User: How can a small protein grip a site made largely of loops, where greasy side chains lie among charged groups and exposed backbone? The target is the small subunit of nitrite reductase (NAD(P)H) from Glutamicibacter, and the binder is a 74-residue minibinder.

Target: MSPFHHDSMVAEPVSEIPANNLDLLCRYSELDPDWGEAIWHPDGQMAIFRTPWNDLHLTTQRCPSTGANVMARGILGDATIDGQRVETIACPLHKEVYRLDTGANLAGTGASLAVYDVRVVGDWLYLGPRR

Starting binder: MVDLEKLVKDFLKKNNLKIEKTILDRLIYYVKEYAEEIEKFPDVDFDIPFRFKTEDGETIIATLKRENGKLKIQ

Computed backbone of the complex, before any changes:
Amino acid sequence: MSPFHHDSMVAEPVSEIPANNLDLLCRYSELDPDWGEAIWHPDGQMAIFRTPWNDLHLTTQRCPSTGANVMARGILGDATIDGQRVETIACPLHKEVYRLDTGANLAGTGASLAVYDVRVVGDWLYLGPRR
Amino acid sequence: MVDLEKLVKDFLKKNNLKIEKTILDRLIYYVKEYAEEIEKFPDVDFDIPFRFKTEDGETIIATLKRENGKLKIQ
Repeated sequence: MSPFHHDSMVAEPVSEIPANNLDLLCRYSELDPDWGEAIWHPDGQMAIFRTPWNDLHLTTQRCPSTGANVMARGILGDATIDGQRVETIACPLHKEVYRLDTGANLAGTGASLAVYDVRVVGDWLYLGPRR
Repeated sequence: MVDLEKLVKDFLKKNNLKIEKTILDRLIYYVKEYAEEIEKFPDVDFDIPFRFKTEDGETIIATLKRENGKLKIQ
């Protein structure tokens, strides 16, 4: 069990939050910029990233090409796609690069990285729908 | 199989780093988890960073890597 498993001691307004506490990820204030953290979830390990530009992204921890649970330790970056800056994550093993907004592999081949919305309630972050 | 607990402890001793027992236990746990994943890919070079705080509040980044076929922490 990962020591970074979400902490159930966190309080939140019940009426504004899904009934099940399993969607709780962490506090925003606990995330370092330019860093990712692995978070346990019943559906599989997740990776939450705070980019150098302070954007939040939530993905599976599972690398699409290898199946390894390593994405939280990947390399954050960006690319220009259609004139827009798009934030990216590279798997630390084979350095395959995925756009964080859609999960698409930038090489144009291979499986996509699963990505999810992050719901924000004050300083608390929750798993949202898969994109 | 590399003794990953010894690898972590030797790194801390070599660098004169003092960390709380709970942080040491977490660090060993994470190093073991990531090593388990990367052992499936013996011909891949990698750098896996780990972040932790010392007893005096300094943040340290240590890297699990493969050099000459052997796992190391630096």

Model: It has to cover the nonpolar surface while giving partners to the polar groups it shields from water. All structures and outcomes here are model predictions rather than experimental findings. The starting design, our current lead, meets the target with its second helix, its first strand and the loop between them.

User: What does I48Q do in that strand?

Model: Predicted affinity falls. Binder Ile48 rests against target Arg73 and Pro92, whereas the mutant cannot be placed reliably. A polar amide probably suits the proline ring and the arginine's hydrocarbon stem less well.

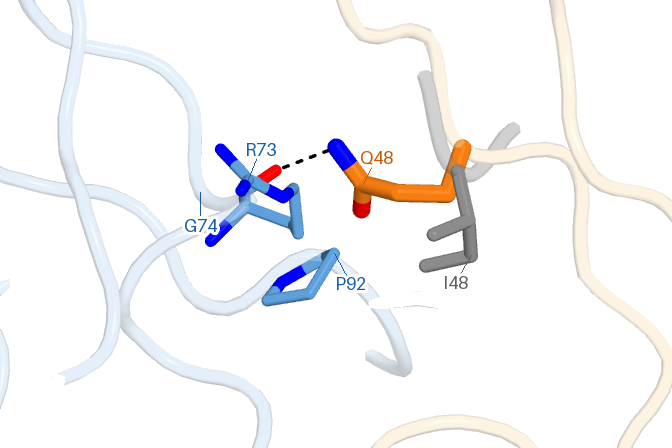
I48Q is shown near target Arg73 and Pro92, with the old side chain gray, the new one orange and target residues blue. Only one of the repeated predictions is pictured each time, with dashes for its possible hydrogen bonds; a bond that most other predictions lack is treated as absent in the text.

User: And R26W, F41M and P49G together?

Model: This mutant underperforms in silico. In the current lead, Arg26 touches target Pro3, Phe41 covers target Thr66, Ala68 and Leu93, and Pro49 meets target Trp35 and Arg73. No dependable arrangement emerges afterward, and no single mutation can be blamed.

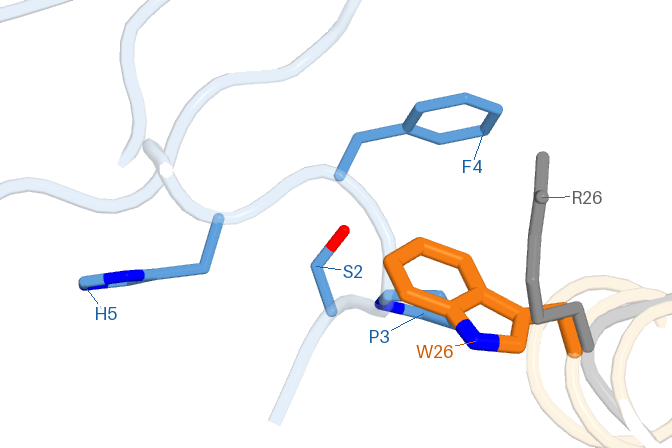
R26W is overlaid on the earlier pose beside target Pro3 and Phe4.

User: What about F41S in the loop?

Model: It scores below the current lead. Serine is presumably too small and polar to replace a ring spanning target Thr66, Ala68 and Leu93, though its own contacts are uncertain.

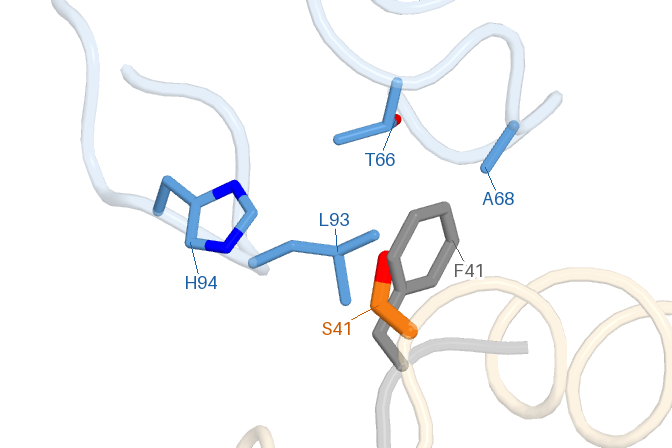
F41S appears with target Thr66, Ala68 and Leu93.

User: How does Y34F fare in the second helix?

Model: Predicted affinity is about the same, and the current lead stays. Binder Tyr34 hydrogen-bonds to target Gln61 and lies against Val70 and Arg73; phenylalanine retains only Val70. The binder shifts, and its Pro49 leaves target Trp35 and Arg73. New contacts may compensate: binder Arg26 forms a salt bridge with target Glu37, binder Ile38 reaches target Leu93, and binder Asp47 makes a backbone hydrogen bond with target Pro92.

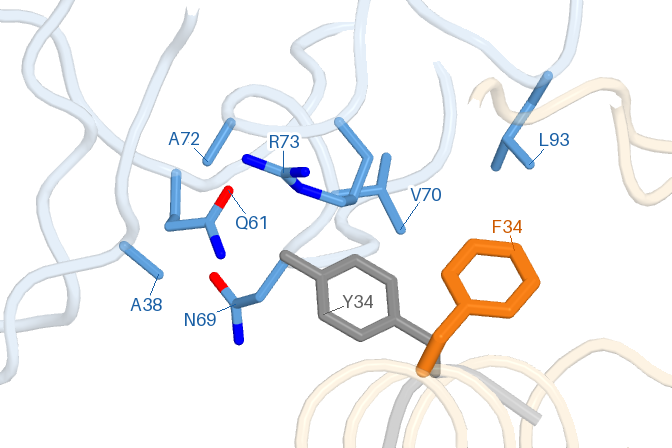
Y34F is drawn among target Gln61, Val70 and Arg73.

User: What happens with E37H, a turn further along?

Model: It is computed to be unfavorable. Binder Glu37 lies along target Ala68 and Asn69 and hydrogen-bonds to the Asn69 backbone. The mutant's placement is unresolved, but a histidine ring may be unable to reproduce that bond.

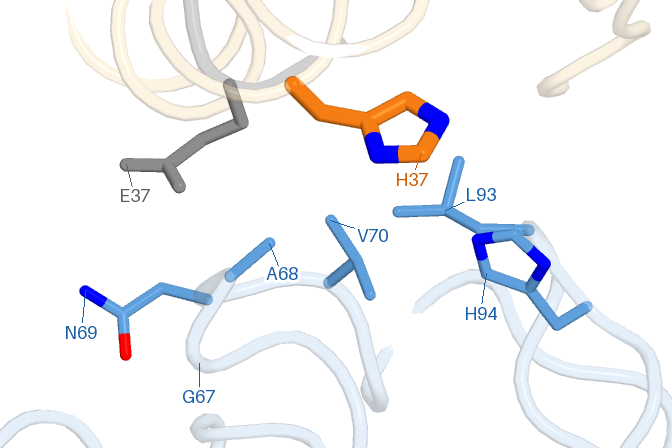
E37H is shown beside target Ala68 and Asn69.

User: Suppose the helix takes R26V, Y29W and E37M.

Model: Predicted affinity drops. The original residues contact target Pro3, Met1 and the Ala68–Asn69 stretch, respectively, with binder Tyr29 and Glu37 both hydrogen-bonding to target backbone. Losing those bonds could matter, but there is no trustworthy mutant structure, and the effects cannot be separated.

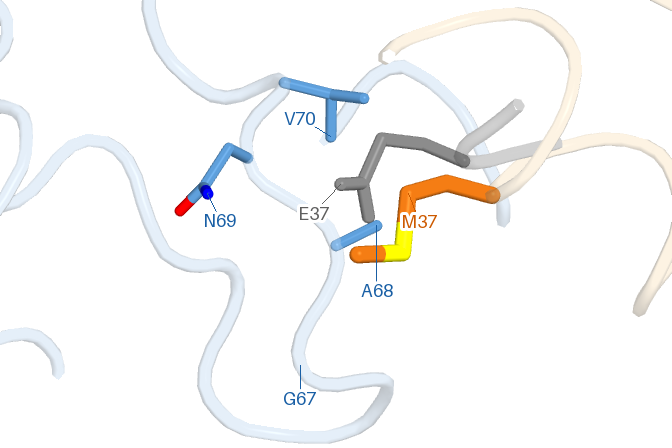
E37M appears next to target Ala68 and Asn69.

User: How about E37D, F41M and R51H?

Model: The combination scores below the current lead. It alters both binder residues that touch target Ala68, along with strand residue Arg51, which leans on target Trp35 and forms a salt bridge with Asp32. The new contacts are unclear, and any of the three could be responsible.

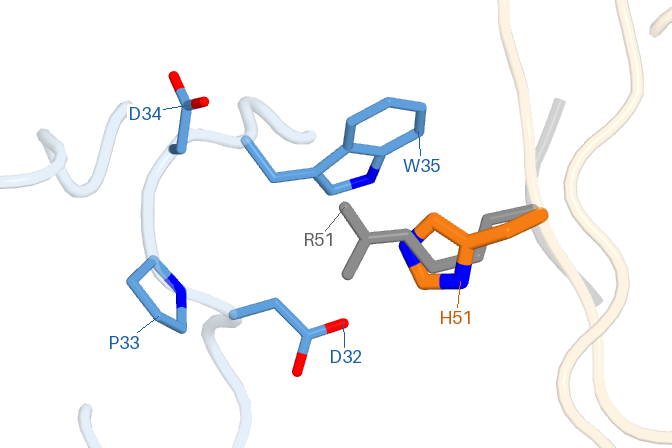
R51H is overlaid on the earlier pose near target Asp32 and Trp35.

User: What does Y34L give?

Model: It underperforms in silico, with no well-defined binding mode. Since phenylalanine is tolerated, losing the bond to target Gln61 seems an insufficient explanation. Leucine probably lacks the reach and flat face that a ring offers near target Val70.

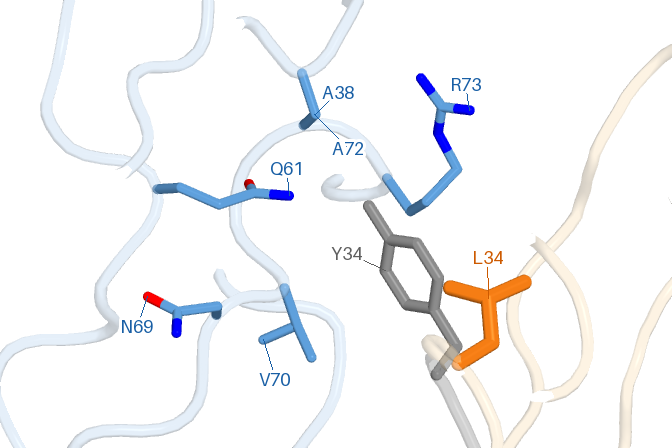
Y34L is laid onto the earlier pose among target Gln61, Val70 and Arg73.

User: And E37D by itself?

Model: That is computed to be unfavorable. Aspartate keeps the charge but is one carbon shorter, so it may not reach the backbone of target Asn69. The mutant's geometry is too uncertain to confirm this.

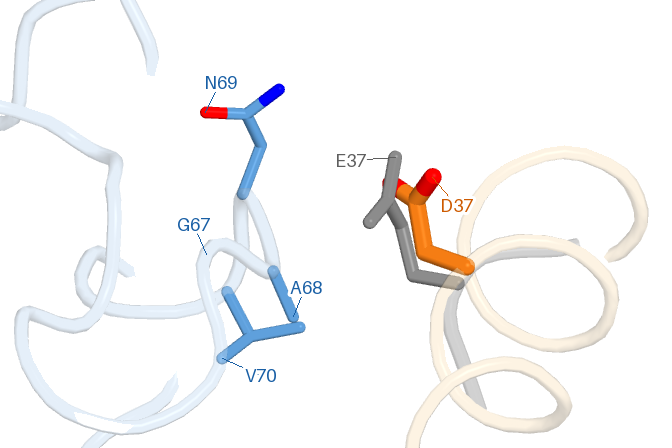
E37D is laid onto the earlier pose beside target Ala68 and Asn69.

User: What comes of R51W?

Model: Predicted affinity falls. Tryptophan cannot replace the salt bridge to target Asp32, and no reliable complex shows it stacking on target Trp35 instead. This spot seems to prefer a flexible, positive hydrogen-bond donor.

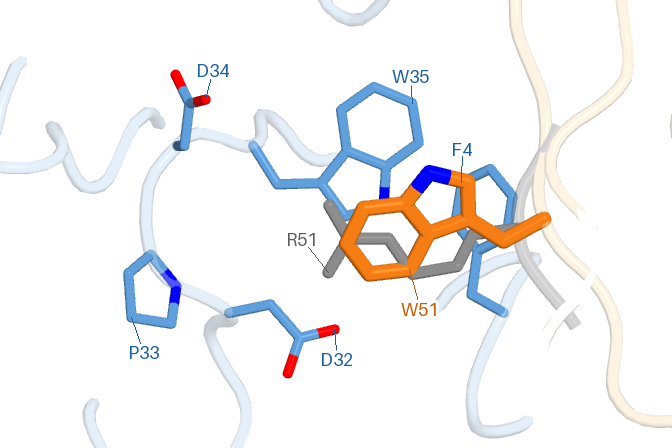
R51W is drawn with target Asp32, Pro33, Asp34 and Trp35.

User: How does Y34K compare?

Model: It scores below the current lead and has no settled position on the target. Lysine removes the ring, as leucine does, and might also bring positive charge uncomfortably close to target Arg73.

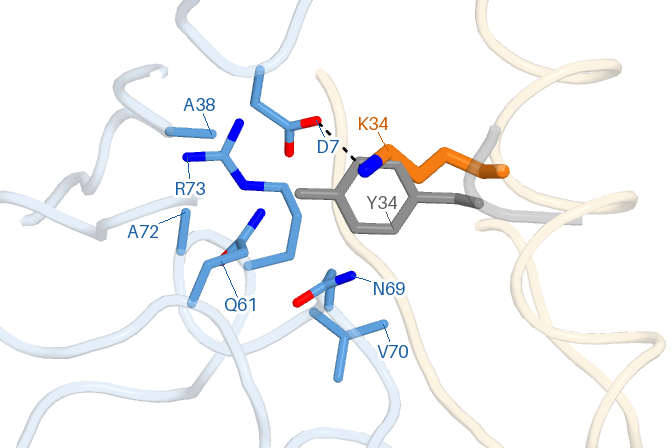
Y34K appears among target Gln61, Val70 and Arg73.

User: What about M1G, at the binder's N-terminus?

Model: It outperforms in silico and becomes the current lead, so M1G is carried forward. Neither methionine nor glycine makes a lasting target contact here, so the contacts do not explain the gain.

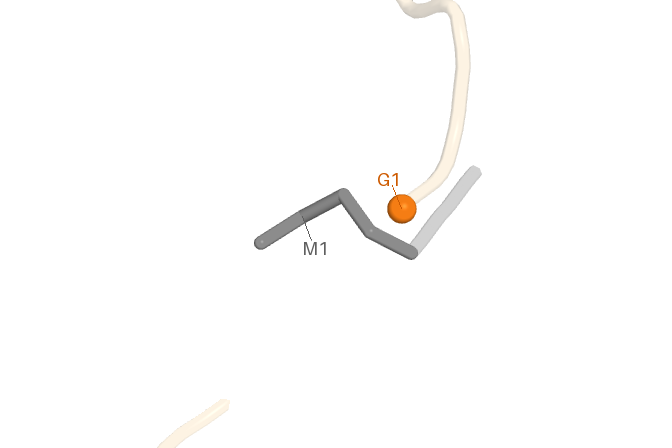
M1G is shown with no target residue near enough to draw.

User: On that background, what do Y30S, F41N and P49Y do?

Model: Together they are computed to be unfavorable. In the current lead, Tyr30 grazes target Pro3, Phe41 covers target Thr66 and Ala68, and Pro49 sits against target Trp35 and Arg73. The mutant cannot be positioned with confidence. Losing the Phe41 ring is a plausible cause, given F41S, but is not isolated here.

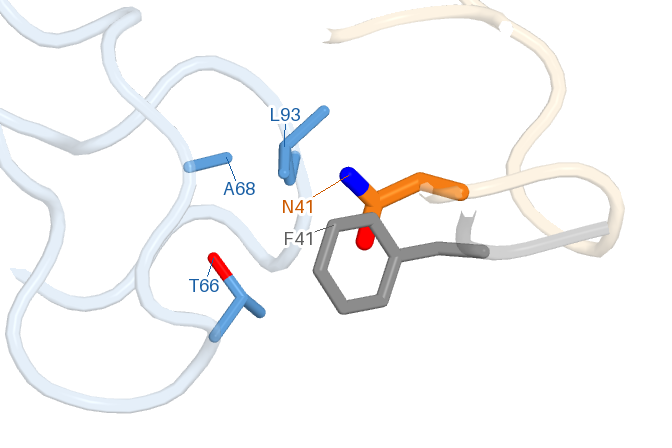
F41N is drawn beside target Thr66, Ala68 and Leu93.

User: And Y30E, in the second helix?

Model: Predicted affinity rises sharply, making this the current lead. Binder Glu30 trades tyrosine's marginal contact with target Pro3 for a salt bridge to target Arg73, which also gains a hydrogen bond to the backbone of binder Pro49. These interactions apparently outweigh the like charge of nearby target Glu37.

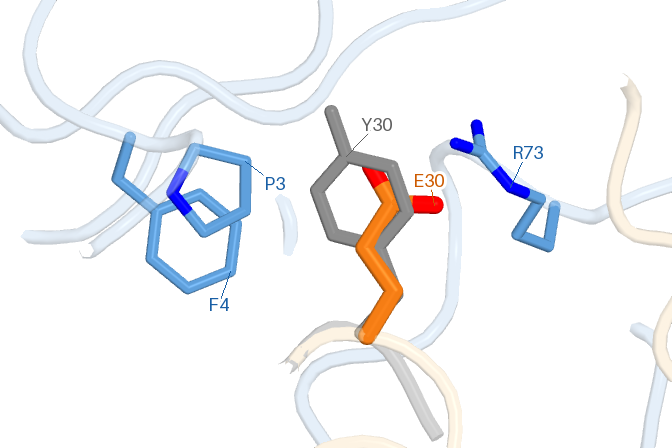
Y30E appears with target Pro3, Phe4 and Arg73.

User: What does V44I do in the loop?

Model: It scores about level with the current lead and is not kept. Both side chains nestle against target Leu93 and His94, so the extra carbon seems to add little.

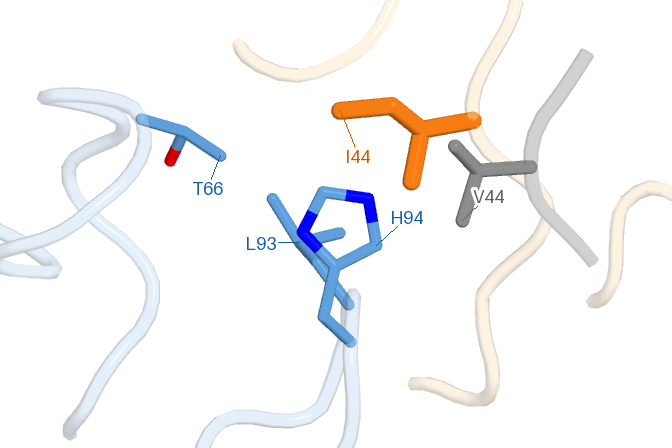
V44I is shown near target Leu93 and His94.

User: What if I38V, V44I and E67K come together?

Model: This mutant scores above the current lead and replaces it. Binder Ile38, in the helix, presses on target Leu93, while Val38 only brushes that residue and Val70. Binder Ile44 keeps the contacts with target Leu93 and His94, and position 67, in the binder's second strand, has no stable target contact either way. Binder Asp47 gains a backbone-to-backbone hydrogen bond with target Pro92, while binder Pro49 loses its bond to target Arg73. Since V44I alone is neutral, the gain presumably involves one or both of the other mutations.

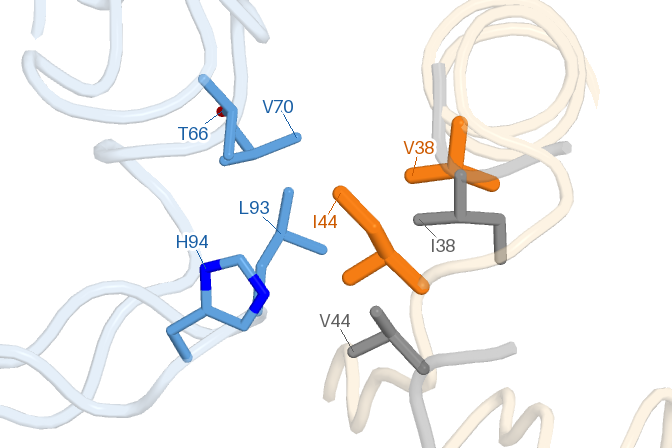
V44I and I38V are drawn with target Val70, Leu93 and His94.

User: Which design is best overall?

Model: The one carrying M1G, Y30E, I38V, V44I and E67K. It scores far above the start, and its interface is predicted with confidence.

Final binder: GVDLEKLVKDFLKKNNLKIEKTILDRLIYEVKEYAEEVEKFPDIDFDIPFRFKTEDGETIIATLKRKNGKLKIQ

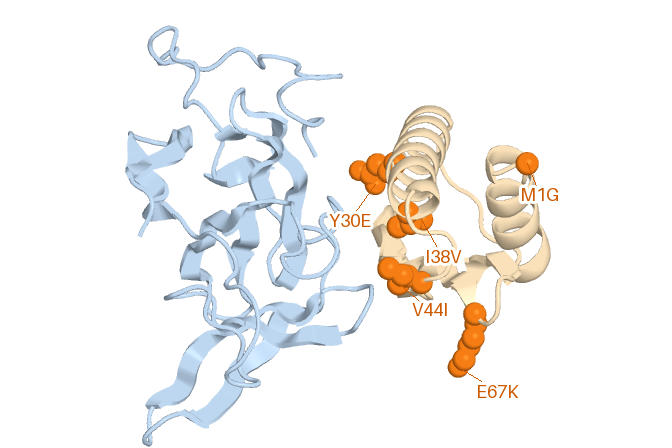
The final complex shows the target in pale blue and the binder in pale orange, with side chains that differ from the start as orange spheres.

User: What does this target want from a binder?

Model: The predictions favor surrounding target Arg73, with binder Glu30 pairing with its charge and binder Tyr34, Ile48 and Pro49 lying against it. They also favor nonpolar cover for the target's loops: binder Phe41 over Thr66 and Ala68, valine or isoleucine at binder position 44 against Leu93 and His94, and binder Phe46 on Leu93.

Polar contacts complete the modelled interface. Binder Glu37 reaches the backbone of target Asn69, and binder Asp47 combines its backbone bond to target Pro92 with a salt bridge to Lys95. Binder Arg51 rests on target Trp35 and, in the final design, hydrogen-bonds to the backbone of Pro33 and Asp34.

On the binder, the predictions argue against giving up the aromatic ring at 34, using aspartate or histidine at 37, putting a small polar residue at 41 or glutamine at 48, and exchanging Arg51 for tryptophan.